The binder covers a largely helical face of its target, a tetratricopeptide repeat protein from Alphaproteobacteria. This surface mixes exposed hydrophobic side chains with glutamines and an acidic turn, and is flanked by neighbouring loops.

Target sequence: MSKIAGCHKVILAIILATTLGWTAEARADQTDPRLDQLFFQLQDVDEPRQARAIEQLIWGVWLESKSPTLELLMGRVGNAMGQQKFGEALELLHSVVAIAPNYAEGWNKRATVYFLLGQYEDSVADVERTLDLEPRHFGALSGLGLIYMRLRKEAAALDAFERALIVNPHLGQAKAAVKRLRPAVKGKNI

The starting antibody Fv: VH: QVQLVQSGAEVKKPGASVKVSCKASGYTFTRYIMHWVRQAPGQGLEWMGNIGRNAGLKNYAEKFKNRVTMTRDTSISTAYMELSRLRSDDTAVYYCARLKRSKGENYWGQGTLVTVSS VL: DIVMTQSPLSLPVTPGEPASISCRSSQNLDNELLEPGLEWYLQKPGQSPQLLIYKVSKRASGVPDRFSGSGSGTDFTLKISRVEAEDVGVYYCFQSHLLPNTFGQGTKVEIK

Structure prediction before any mutation:
């Protein structure tokens, strides 16, 4: 019985996998099971070069999409941001998040553009959506820390940078920020 | 220099929980991950899971995922593994281990025998 | 899960002779960007396990050079060039390539 069901399950699994594969294009990004091991390898290493290599792999997985439409749009976002055409990048990113609301890196890129434009409230909202989809997104957590520093909210900034360091202990900027912020915040609580 | 000292042997009834401690010394506790491995009598080693440099990242083998909790207390340099709803086949020696694959370093606790008797 | 299969499971040896233990993984462990996560442990009678080999072929500190590891892909080998009485115990391969990390079943090495 289980052997016959196993063969039938293989056929159904192939069909379900291709169907779920299309809906799992949001999974091919922050939902990719490779990320679990990569984040743990990030915890294991000490060498900055090794840590940077693992970070690059994580960023690569986050950027992946099995959608040609998303890949085209994200390529154009990259070009617009590289030319500092942040208004154009923002319009493209409105389309990205509308088409793929479960694609965490789309929200993170839009948060980045909002931050560069000084639209901090909109940036925070998009960081929150990024973190709903990928709680381990150390880019978004670091960005949140920077936003709160711009808003002069030191306790919130410290929290964001400390959360980033939980998932990625190799973030030099976050380490420096925590070192500077912790005495000011913790000293006020004494 | 590096030492991992585990709590003493325990005898438990089926359905109970056990919490094994692993006190670390001789190194900066918060710079290393901790692994938990068990070995039933006469059987091989079985990886149970690991916990990151702080309590923020944890990975459990599927077999234990719903029954195991790994924690650490950085103020006393101690890692913990708690296994709930114990069964007789949970009788084993439980090890904590500081495994550093990037450098080929390893340190193991002495093991904690947990006996689950029906 | 990656299943690690060791062969043989029992290996009686004569001191002074070579010994060889095979470990096969259910998935390819090669990684172009990261070093391979394949290790060998020895558990001597009554002791905690100890690392012998990491990254397929690198000896851990203090491990005699009679121990060597090799392999790639799905097939890995531990060799002892000249077995000594102190080498008795159970040898385990271990993969740290993917989560969950997994051990092989163990190979008991004992003197004939």
């Amino acid at each position: 019985m289980s052997k016959i069901a196993g063969c039938h399950k293989v056929i159904l699994a192939i069909i379900l996998a291709t169907t779920l594969g299309w809906t799992a294009e949001a999974r091919a990004d922050q939902t990719d099971p490779r990320l679990d091991q990569l984040f743990f390898q990030l915890q294991d290493v000490d060498e900055p070069r090794q840590a940077r290599a693992i970070e690059q792999l994580i960023w690569g997985v986050w950027l992946e999409s099995k959608s040609p439409t998303l890949e085209l749009l994200m390529g154009r976002v990259g070009n617009a941001m590289g030319q500092q055409k942040f208004g154009e990048a923002l319009e493209l990113l409105h389309s990205v998040v509308a088409i793929a609301p479960n694609y965490a890196e789309g929200w993170n890129k839009r948060a980045t553009v909002y931050f560069l434009l000084g639209q901090y409230e909109d940036s925070v909202a998009d960081v929150e959506r990024t973190l709903d989809l990928e709680p381990r997104h150390f880019g978004a957590l670091s960005g949140l820390g920077l936003i709160y520093m711009r808003l002069r909210k030191e306790a919130a900034a410290l929290d964001a940078f400390e959360r980033a360091l939980i998932v990625n202990p190799h973030l030099g900027q976050a380490k420096a920020a925590v070192k500077r912020l912790r005495p000011a915040v913790k000293g006020k609580n004494i | 220099q590096v030492q991992l000292v585990q709590s003493g042997a325990e005898v438990k009834k089926p359905g109970a929980s056990v919490k094994v401690s692993c006190k670390a010394s001789g190194y900066t506790f918060t710079r290393y991950i901790m692994h938990w491995v068990r070995q039933a009598p006469g059987q091989g080693l079985e990886w149970m899971g690991n916990i990151g440099r702080n309590a923020g990242l944890k990975n459990y083998a599927e077999k234990f995922k719903n029954r195991v909790t790994m924690t650490r207390d950085t103020s006393i340099s101690t890692a913990y593994m708690e296994l709930s709803r114990l069964r007789s086949d949970d009788t084993a020696v439980y090890y904590c281990a500081r495994l550093k694959r990037s450098k080929g370093e390893n340190y193991w606790g002495q093991g904690t025998l947990v006996t689950v008797s029906s | 899960d990656i299943v690690m299969t060791q062969s043989p499971l029992s290996l009686p040896v004569t001191p002074g002779e070579p010994a060889s233990i095979s470990c096969r993984s259910s998935q390819n462990l090669d990684n172009e960007l990261l070093e391979p996560g394949l290790e060998w442990y020895l558990q001597k009678p009554g002791q905690s396990p100890q690392l012998l080999i990491y990254k397929v072929s690198k000896r851990a500190s203090g491990v005699p050079d009679r121990f060597s590891g090799s392999g790639s892909g799905t097939d890995f080998t531990l060799k002892i060039s000249r077995v000594e009485a102190e080498d008795v115990g159970v040898y385990y391969c271990f993969q740290s390539h993917l989560l969950p990390n997994t051990f092989g079943q163990g190979t008991k090495v004992e003197i004939k």

Every structure and verdict here comes from computer prediction, with nothing measured in an assay. Numbering runs sequentially along each chain. Binder residues are marked heavy or light, and unmarked residues belong to the target. Each step makes one or more swaps in the incumbent, the best design so far.

## Step 1: Heavy 53, 56 and 101

Does swapping heavy arginine 53 to tyrosine, glycine 56 to serine and arginine 101 to lysine improve predicted binding? No, it is a large regression. Heavy Arg53 normally hydrogen-bonds to Gln43 and the Val45 backbone and forms a salt bridge with Asp46. Tyrosine lacks that charge, a plausible culprit, but the variant cannot be placed reliably on the target. The starting design stays.

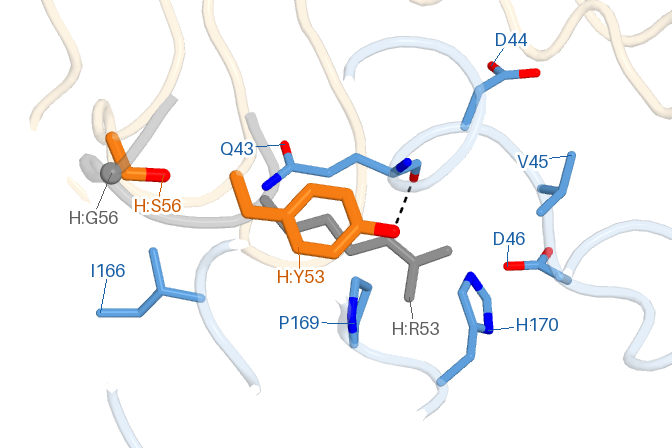
Heavy arginine 53 to tyrosine and glycine 56 to serine near Gln43, Asp46 and Ile166, with old side chains gray, new ones orange and target residues blue. Throughout, dashed lines are the polar contacts of just the one model drawn; the discussion ignores those that don't recur across predictions.

## Step 2: Heavy 101 and light 96

With heavy arginine 101 to asparagine and light serine 96 to arginine, is modelled binding tighter, looser or the same? Looser. Light Arg96 gains a salt bridge to Asp44, but heavy 101 and heavy Ser102 lose their hydrogen bonds there, and heavy Lys103 loses Asp46. The new bridge may compete with the heavy loop.

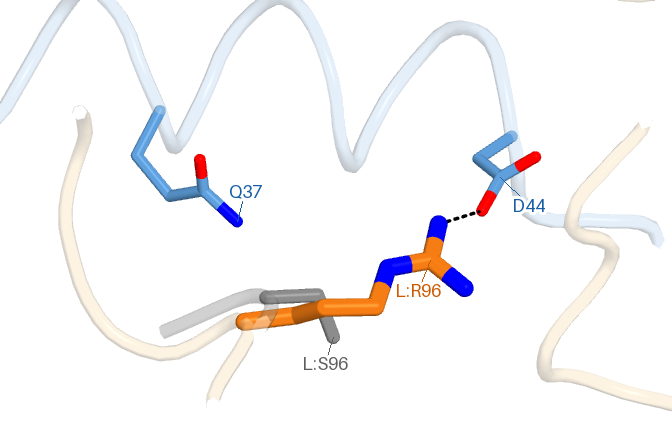
Light serine 96 to arginine, with Gln37 and Asp44.

## Step 3: Heavy 99 and 101, light 32

True or false: heavy leucine 99 to methionine, heavy arginine 101 to histidine and light glutamate 32 to proline boost predicted affinity? True, it rises, and all three carry forward. Heavy His101 keeps the backbone hydrogen bond to Asp44, while heavy Met99 and light Pro32 only graze the target. Heavy Ile33 now packs against Asp44 and light Leu99 against Phe40, suggesting a better fit that no single swap can claim.

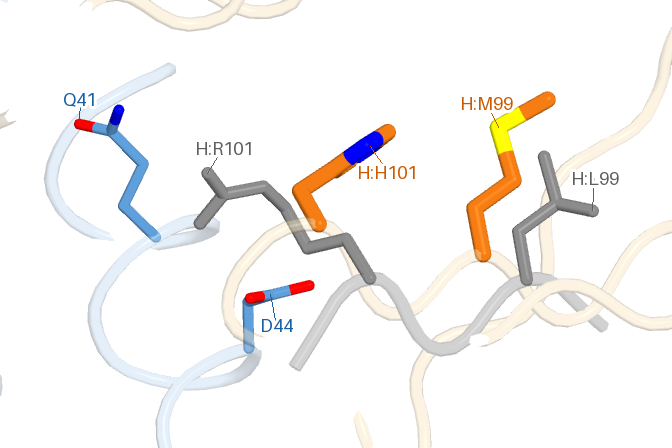
Heavy arginine 101 to histidine and leucine 99 to methionine, with Gln41 and Asp44.

## Step 4: Heavy 57

Is heavy leucine 57 to valine a predicted improvement? No, a regression. In CDR-H2, leucine reaches Phe39, Phe40 and Gln43, whereas valine keeps only Gln43. Heavy Asn59 and light Leu99 also lose Phe40, so this aromatic patch seems to need the longer side chain.

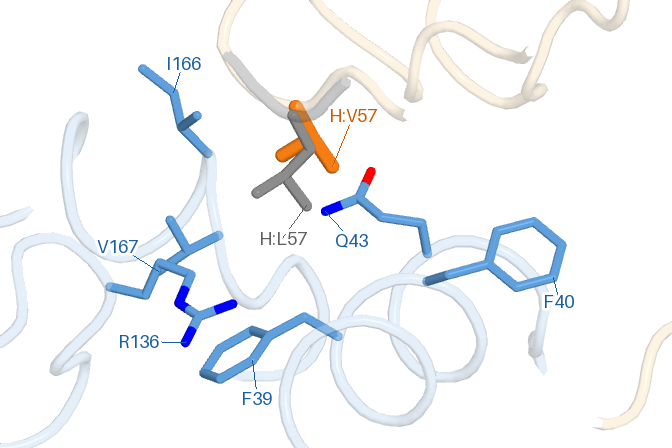
Heavy leucine 57 to valine, with Phe39, Phe40 and Gln43.

## Step 5: Heavy 51 and 102

What is the computed verdict on heavy isoleucine 51 to tyrosine with serine 102 to tyrosine? Much looser, with no trustworthy docked structure. In the incumbent, heavy Ile51 only brushes Phe40, while heavy Ser102 hydrogen-bonds to Asp44 and rests against Val45. Either ring might be too bulky.

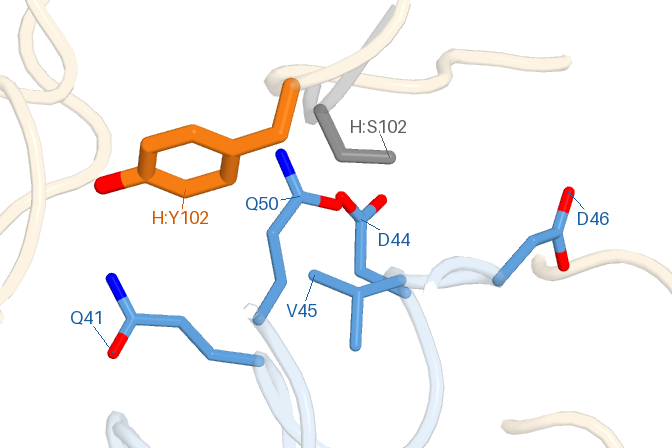
Heavy serine 102 to tyrosine, with Asp44, Val45 and Asp46.

## Step 6: Light 96 and 99

True or false: light serine 96 to threonine with leucine 99 to alanine raises expected affinity? True, and the pair joins the incumbent. Threonine preserves the backbone hydrogen bond to Gln37, while alanine gives up most of leucine's packing on Asp36, Gln37 and Phe40. Heavy Leu57 trades Phe39 for Val167. These contacts do not explain the gain.

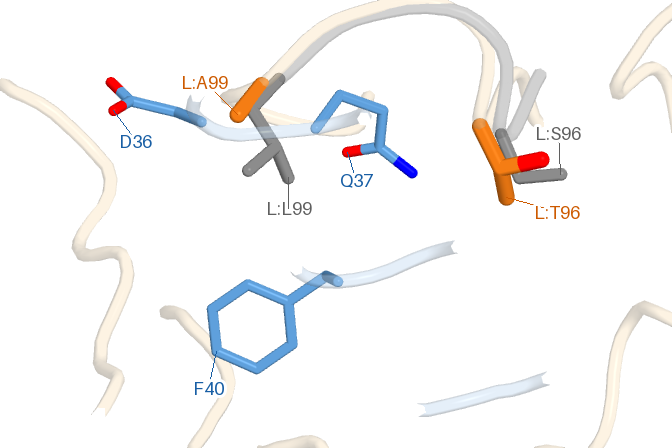
Light leucine 99 to alanine and serine 96 to threonine, with Asp36, Gln37 and Phe40.

## Step 7: Heavy 51 and 102 again

Does heavy isoleucine 51 to phenylalanine with serine 102 to valine improve modelled binding? No, it regresses sharply. Heavy Val102 keeps its backbone hydrogen bond to Asp44 but has no hydroxyl for the side-chain one. Heavy Phe51 makes no lasting contact, yet could disturb its own domain, so the blame stays uncertain.

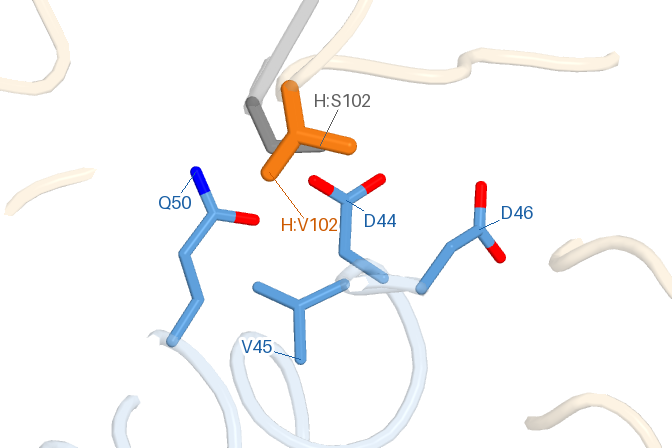
Heavy serine 102 to valine, with Asp44 and Val45.

## Step 8: Light 98

Is light leucine 98 to lysine predicted to bind tighter, looser or the same? Looser. This CDR-L3 leucine packs against Arg34, whereas lysine leaves it and merely skims Gln37. Repulsion between positive charges may contribute, and a new backbone hydrogen bond from light Ala99 to Gln37 does not compensate.

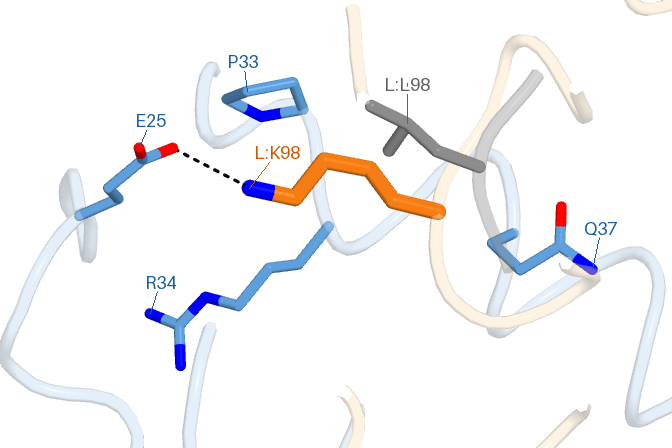
Light leucine 98 to lysine, with Arg34 and Gln37.

## Step 9: Heavy 51

True or false: heavy isoleucine 51 to valine boosts computed affinity? False; it stays about level, and isoleucine remains. Only a glancing touch on Phe40 disappears, so this position seems to contribute little directly.

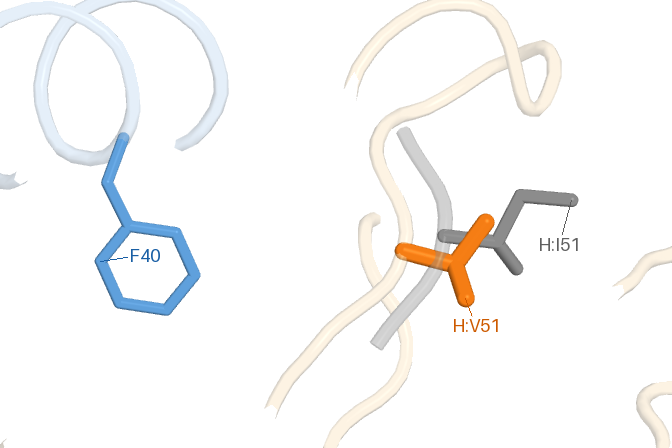
Heavy isoleucine 51 to valine, with Phe40.

## Step 10: Light 31 and 33

Does light asparagine 31 to proline with leucine 33 to serine improve predicted binding? No, it is neither clearly better nor worse. Proline drops a faint contact with Leu57, while serine keeps Leu57 but loses Gln56. This part of CDR-L1 appears forgiving.

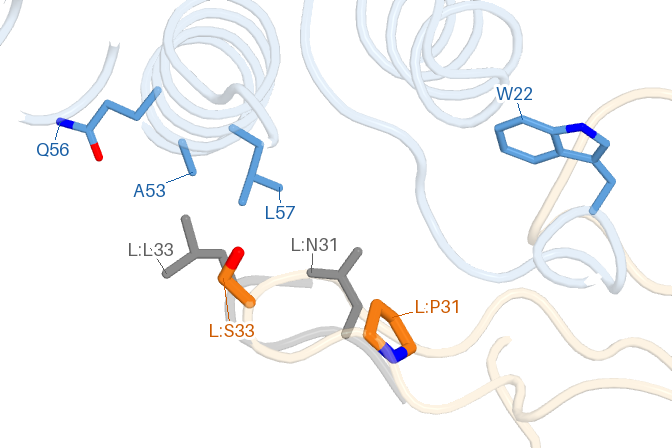
Light leucine 33 to serine and asparagine 31 to proline, with Gln56 and Leu57.

## Step 11: Heavy 53 and light 98

What is the modelled verdict on heavy arginine 53 to lysine with light leucine 98 to phenylalanine? Far looser. Lysine holds Gln43 but loses Val45 and the Asp46 salt bridge, suggesting that charge alone cannot replace arginine's broad hydrogen-bonding head. Light Phe98 also abandons Arg34, so both swaps may cost.

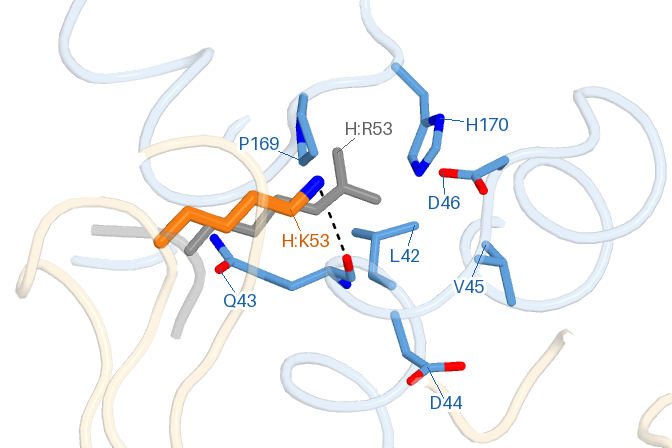
Heavy arginine 53 to lysine, with Gln43, Val45 and Asp46.

## Step 12: Light 32 and 34

True or false: light proline 32 to glycine with leucine 34 to isoleucine raises predicted affinity? False; it is essentially unchanged. Isoleucine covers Ile54 and Leu57 as leucine does, and glycine forfeits only a passing contact. Light Thr96 gains a hydrogen bond to Gln41 as light Leu33 loses Gln56.

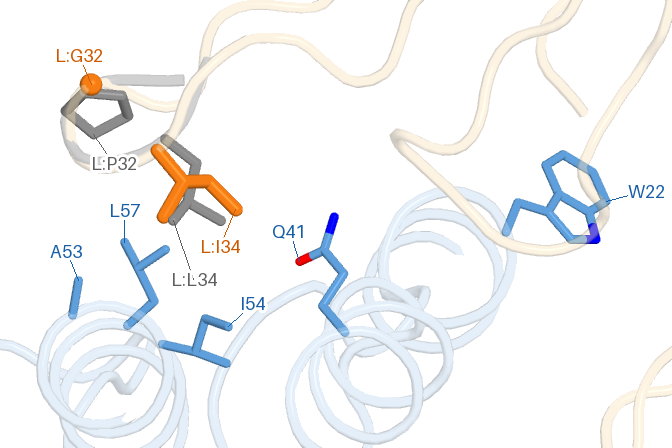
Light leucine 34 to isoleucine and proline 32 to glycine, with Ile54 and Leu57.

## Step 13: Light 34

Is light leucine 34 to valine a computed improvement? No, it comes out about even. The shorter valine hardly reaches Ile54 and Leu57, so close packing here seems dispensable.

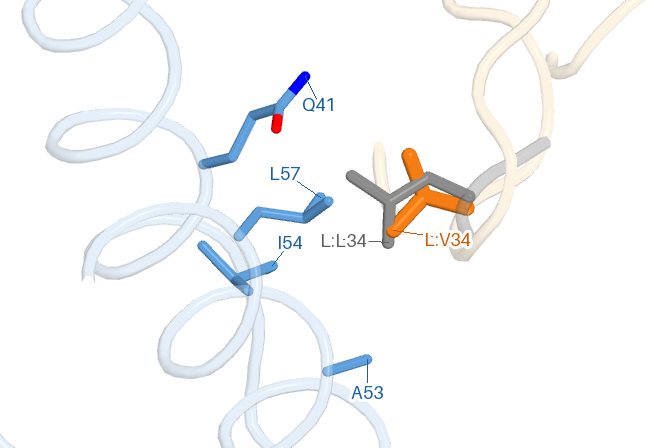
Light leucine 34 to valine, with Ile54 and Leu57.

## Step 14: Heavy 100 and light 33

With heavy lysine 100 to arginine and light leucine 33 to phenylalanine, is expected binding tighter, looser or the same? Looser. Arginine keeps the Asp46 salt bridge and the hydrogen bond to the Asp44 backbone, but stops packing on Asp44, and heavy Lys103 loses its own bridge. Light Phe33 loses Gln56, a loss tolerated earlier, which points tentatively to the heavy swap.

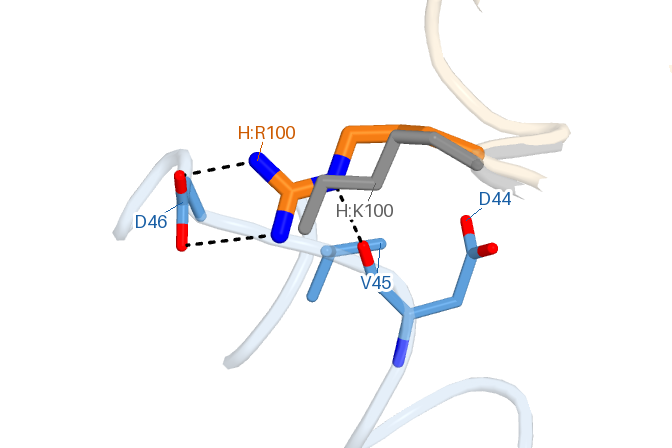
Heavy lysine 100 to arginine, with Asp44 and Asp46.

## Step 15: Heavy 56

True or false: heavy glycine 56 to tyrosine boosts modelled affinity? True, it goes up, giving a new incumbent. Glycine scarcely meets Ile166, whereas the ring packs on both Ile166 and Val167, probably burying more hydrophobic surface. Heavy Leu57 gives up Val167, and heavy Asn54 switches from packing on Ile166 to hydrogen-bonding with its backbone.

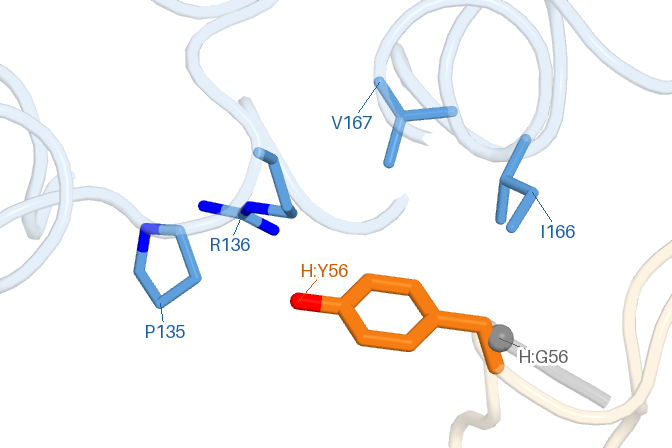
Heavy glycine 56 to tyrosine, with Ile166 and Val167.

## Step 16: Light 31

Does light asparagine 31 to threonine improve predicted binding? No, it makes little difference, and asparagine stays. Both small polar residues sit at the fringe, just grazing Leu57.

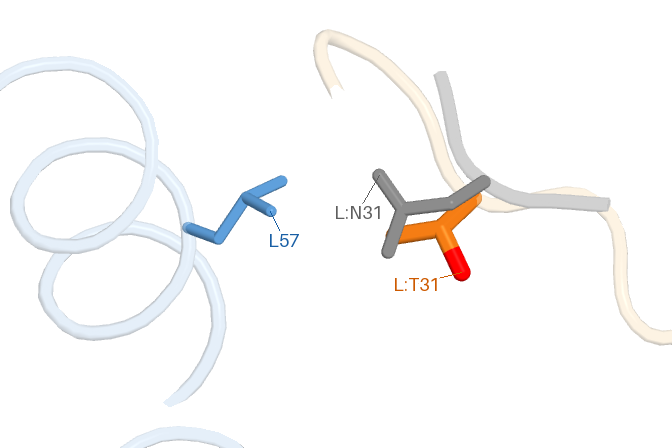
Light asparagine 31 to threonine, with Leu57.

## Step 17: Heavy 53, 54 and 56

What is the computed verdict on heavy arginine 53 to serine, asparagine 54 to histidine and tyrosine 56 to glutamine? Much looser. Serine retains only a hydrogen bond to Gln43, histidine packs on Ile166 without bonding to its backbone, and glutamine leaves the hydrophobic patch. CDR-H2 apparently loses several holds at once.

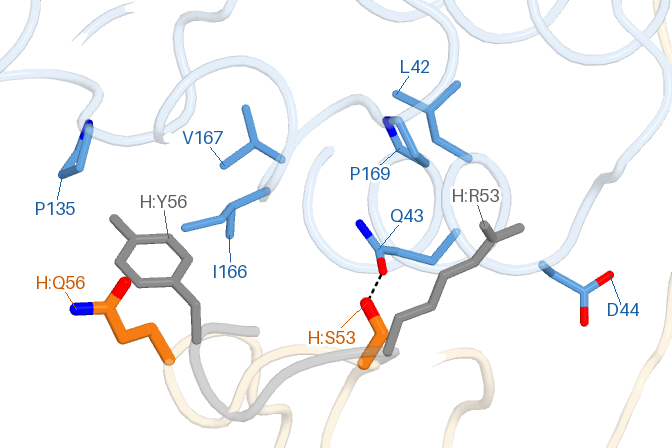
Heavy arginine 53 to serine and tyrosine 56 to glutamine, with Gln43, Ile166 and Val167.

## What this target wants

The best design comes from step 15 and is predicted to bind far better than the start, with a confidently modelled interface. It carries heavy Tyr56, Met99 and His101 with light Pro32, Thr96 and Ala99.

Its sequence: VH: QVQLVQSGAEVKKPGASVKVSCKASGYTFTRYIMHWVRQAPGQGLEWMGNIGRNAYLKNYAEKFKNRVTMTRDTSISTAYMELSRLRSDDTAVYYCARMKHSKGENYWGQGTLVTVSS VL: DIVMTQSPLSLPVTPGEPASISCRSSQNLDNPLLEPGLEWYLQKPGQSPQLLIYKVSKRASGVPDRFSGSGSGTDFTLKISRVEAEDVGVYYCFQTHLAPNTFGQGTKVEIK

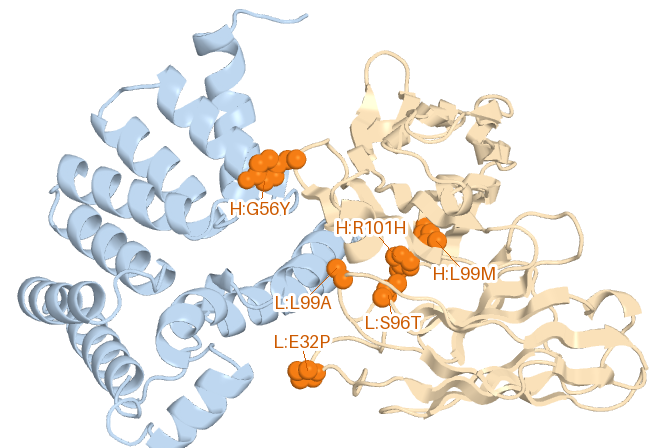
The final complex, target pale blue and binder pale orange, with side chains that differ from the start as orange spheres.

The predictions favor a heavy-chain grip on Gln43 through Asp46: arginine at heavy 53, lysines at heavy 100 and 103, a small hydroxyl at heavy 102, and a backbone hydrogen bond from heavy 101. Every variant replacing heavy Arg53 or Ser102 fares far worse, though each also carries other swaps.

Around this polar core, the models prefer hydrophobic cover: tyrosine at heavy 56 for Ile166 and Val167, leucine at heavy 57 for Phe40, and leucine at light 98 for Arg34. Light Thr96 with Ala99 suits the Gln37 region, while light 31 to 34 tolerate several smaller or similar residues.

The predictions argue against shortening heavy 57, putting lysine at light 98, or adding a salt bridge at the expense of the existing Asp44 bonds. Aromatic rings at heavy 51 are also suspect, though never tested alone.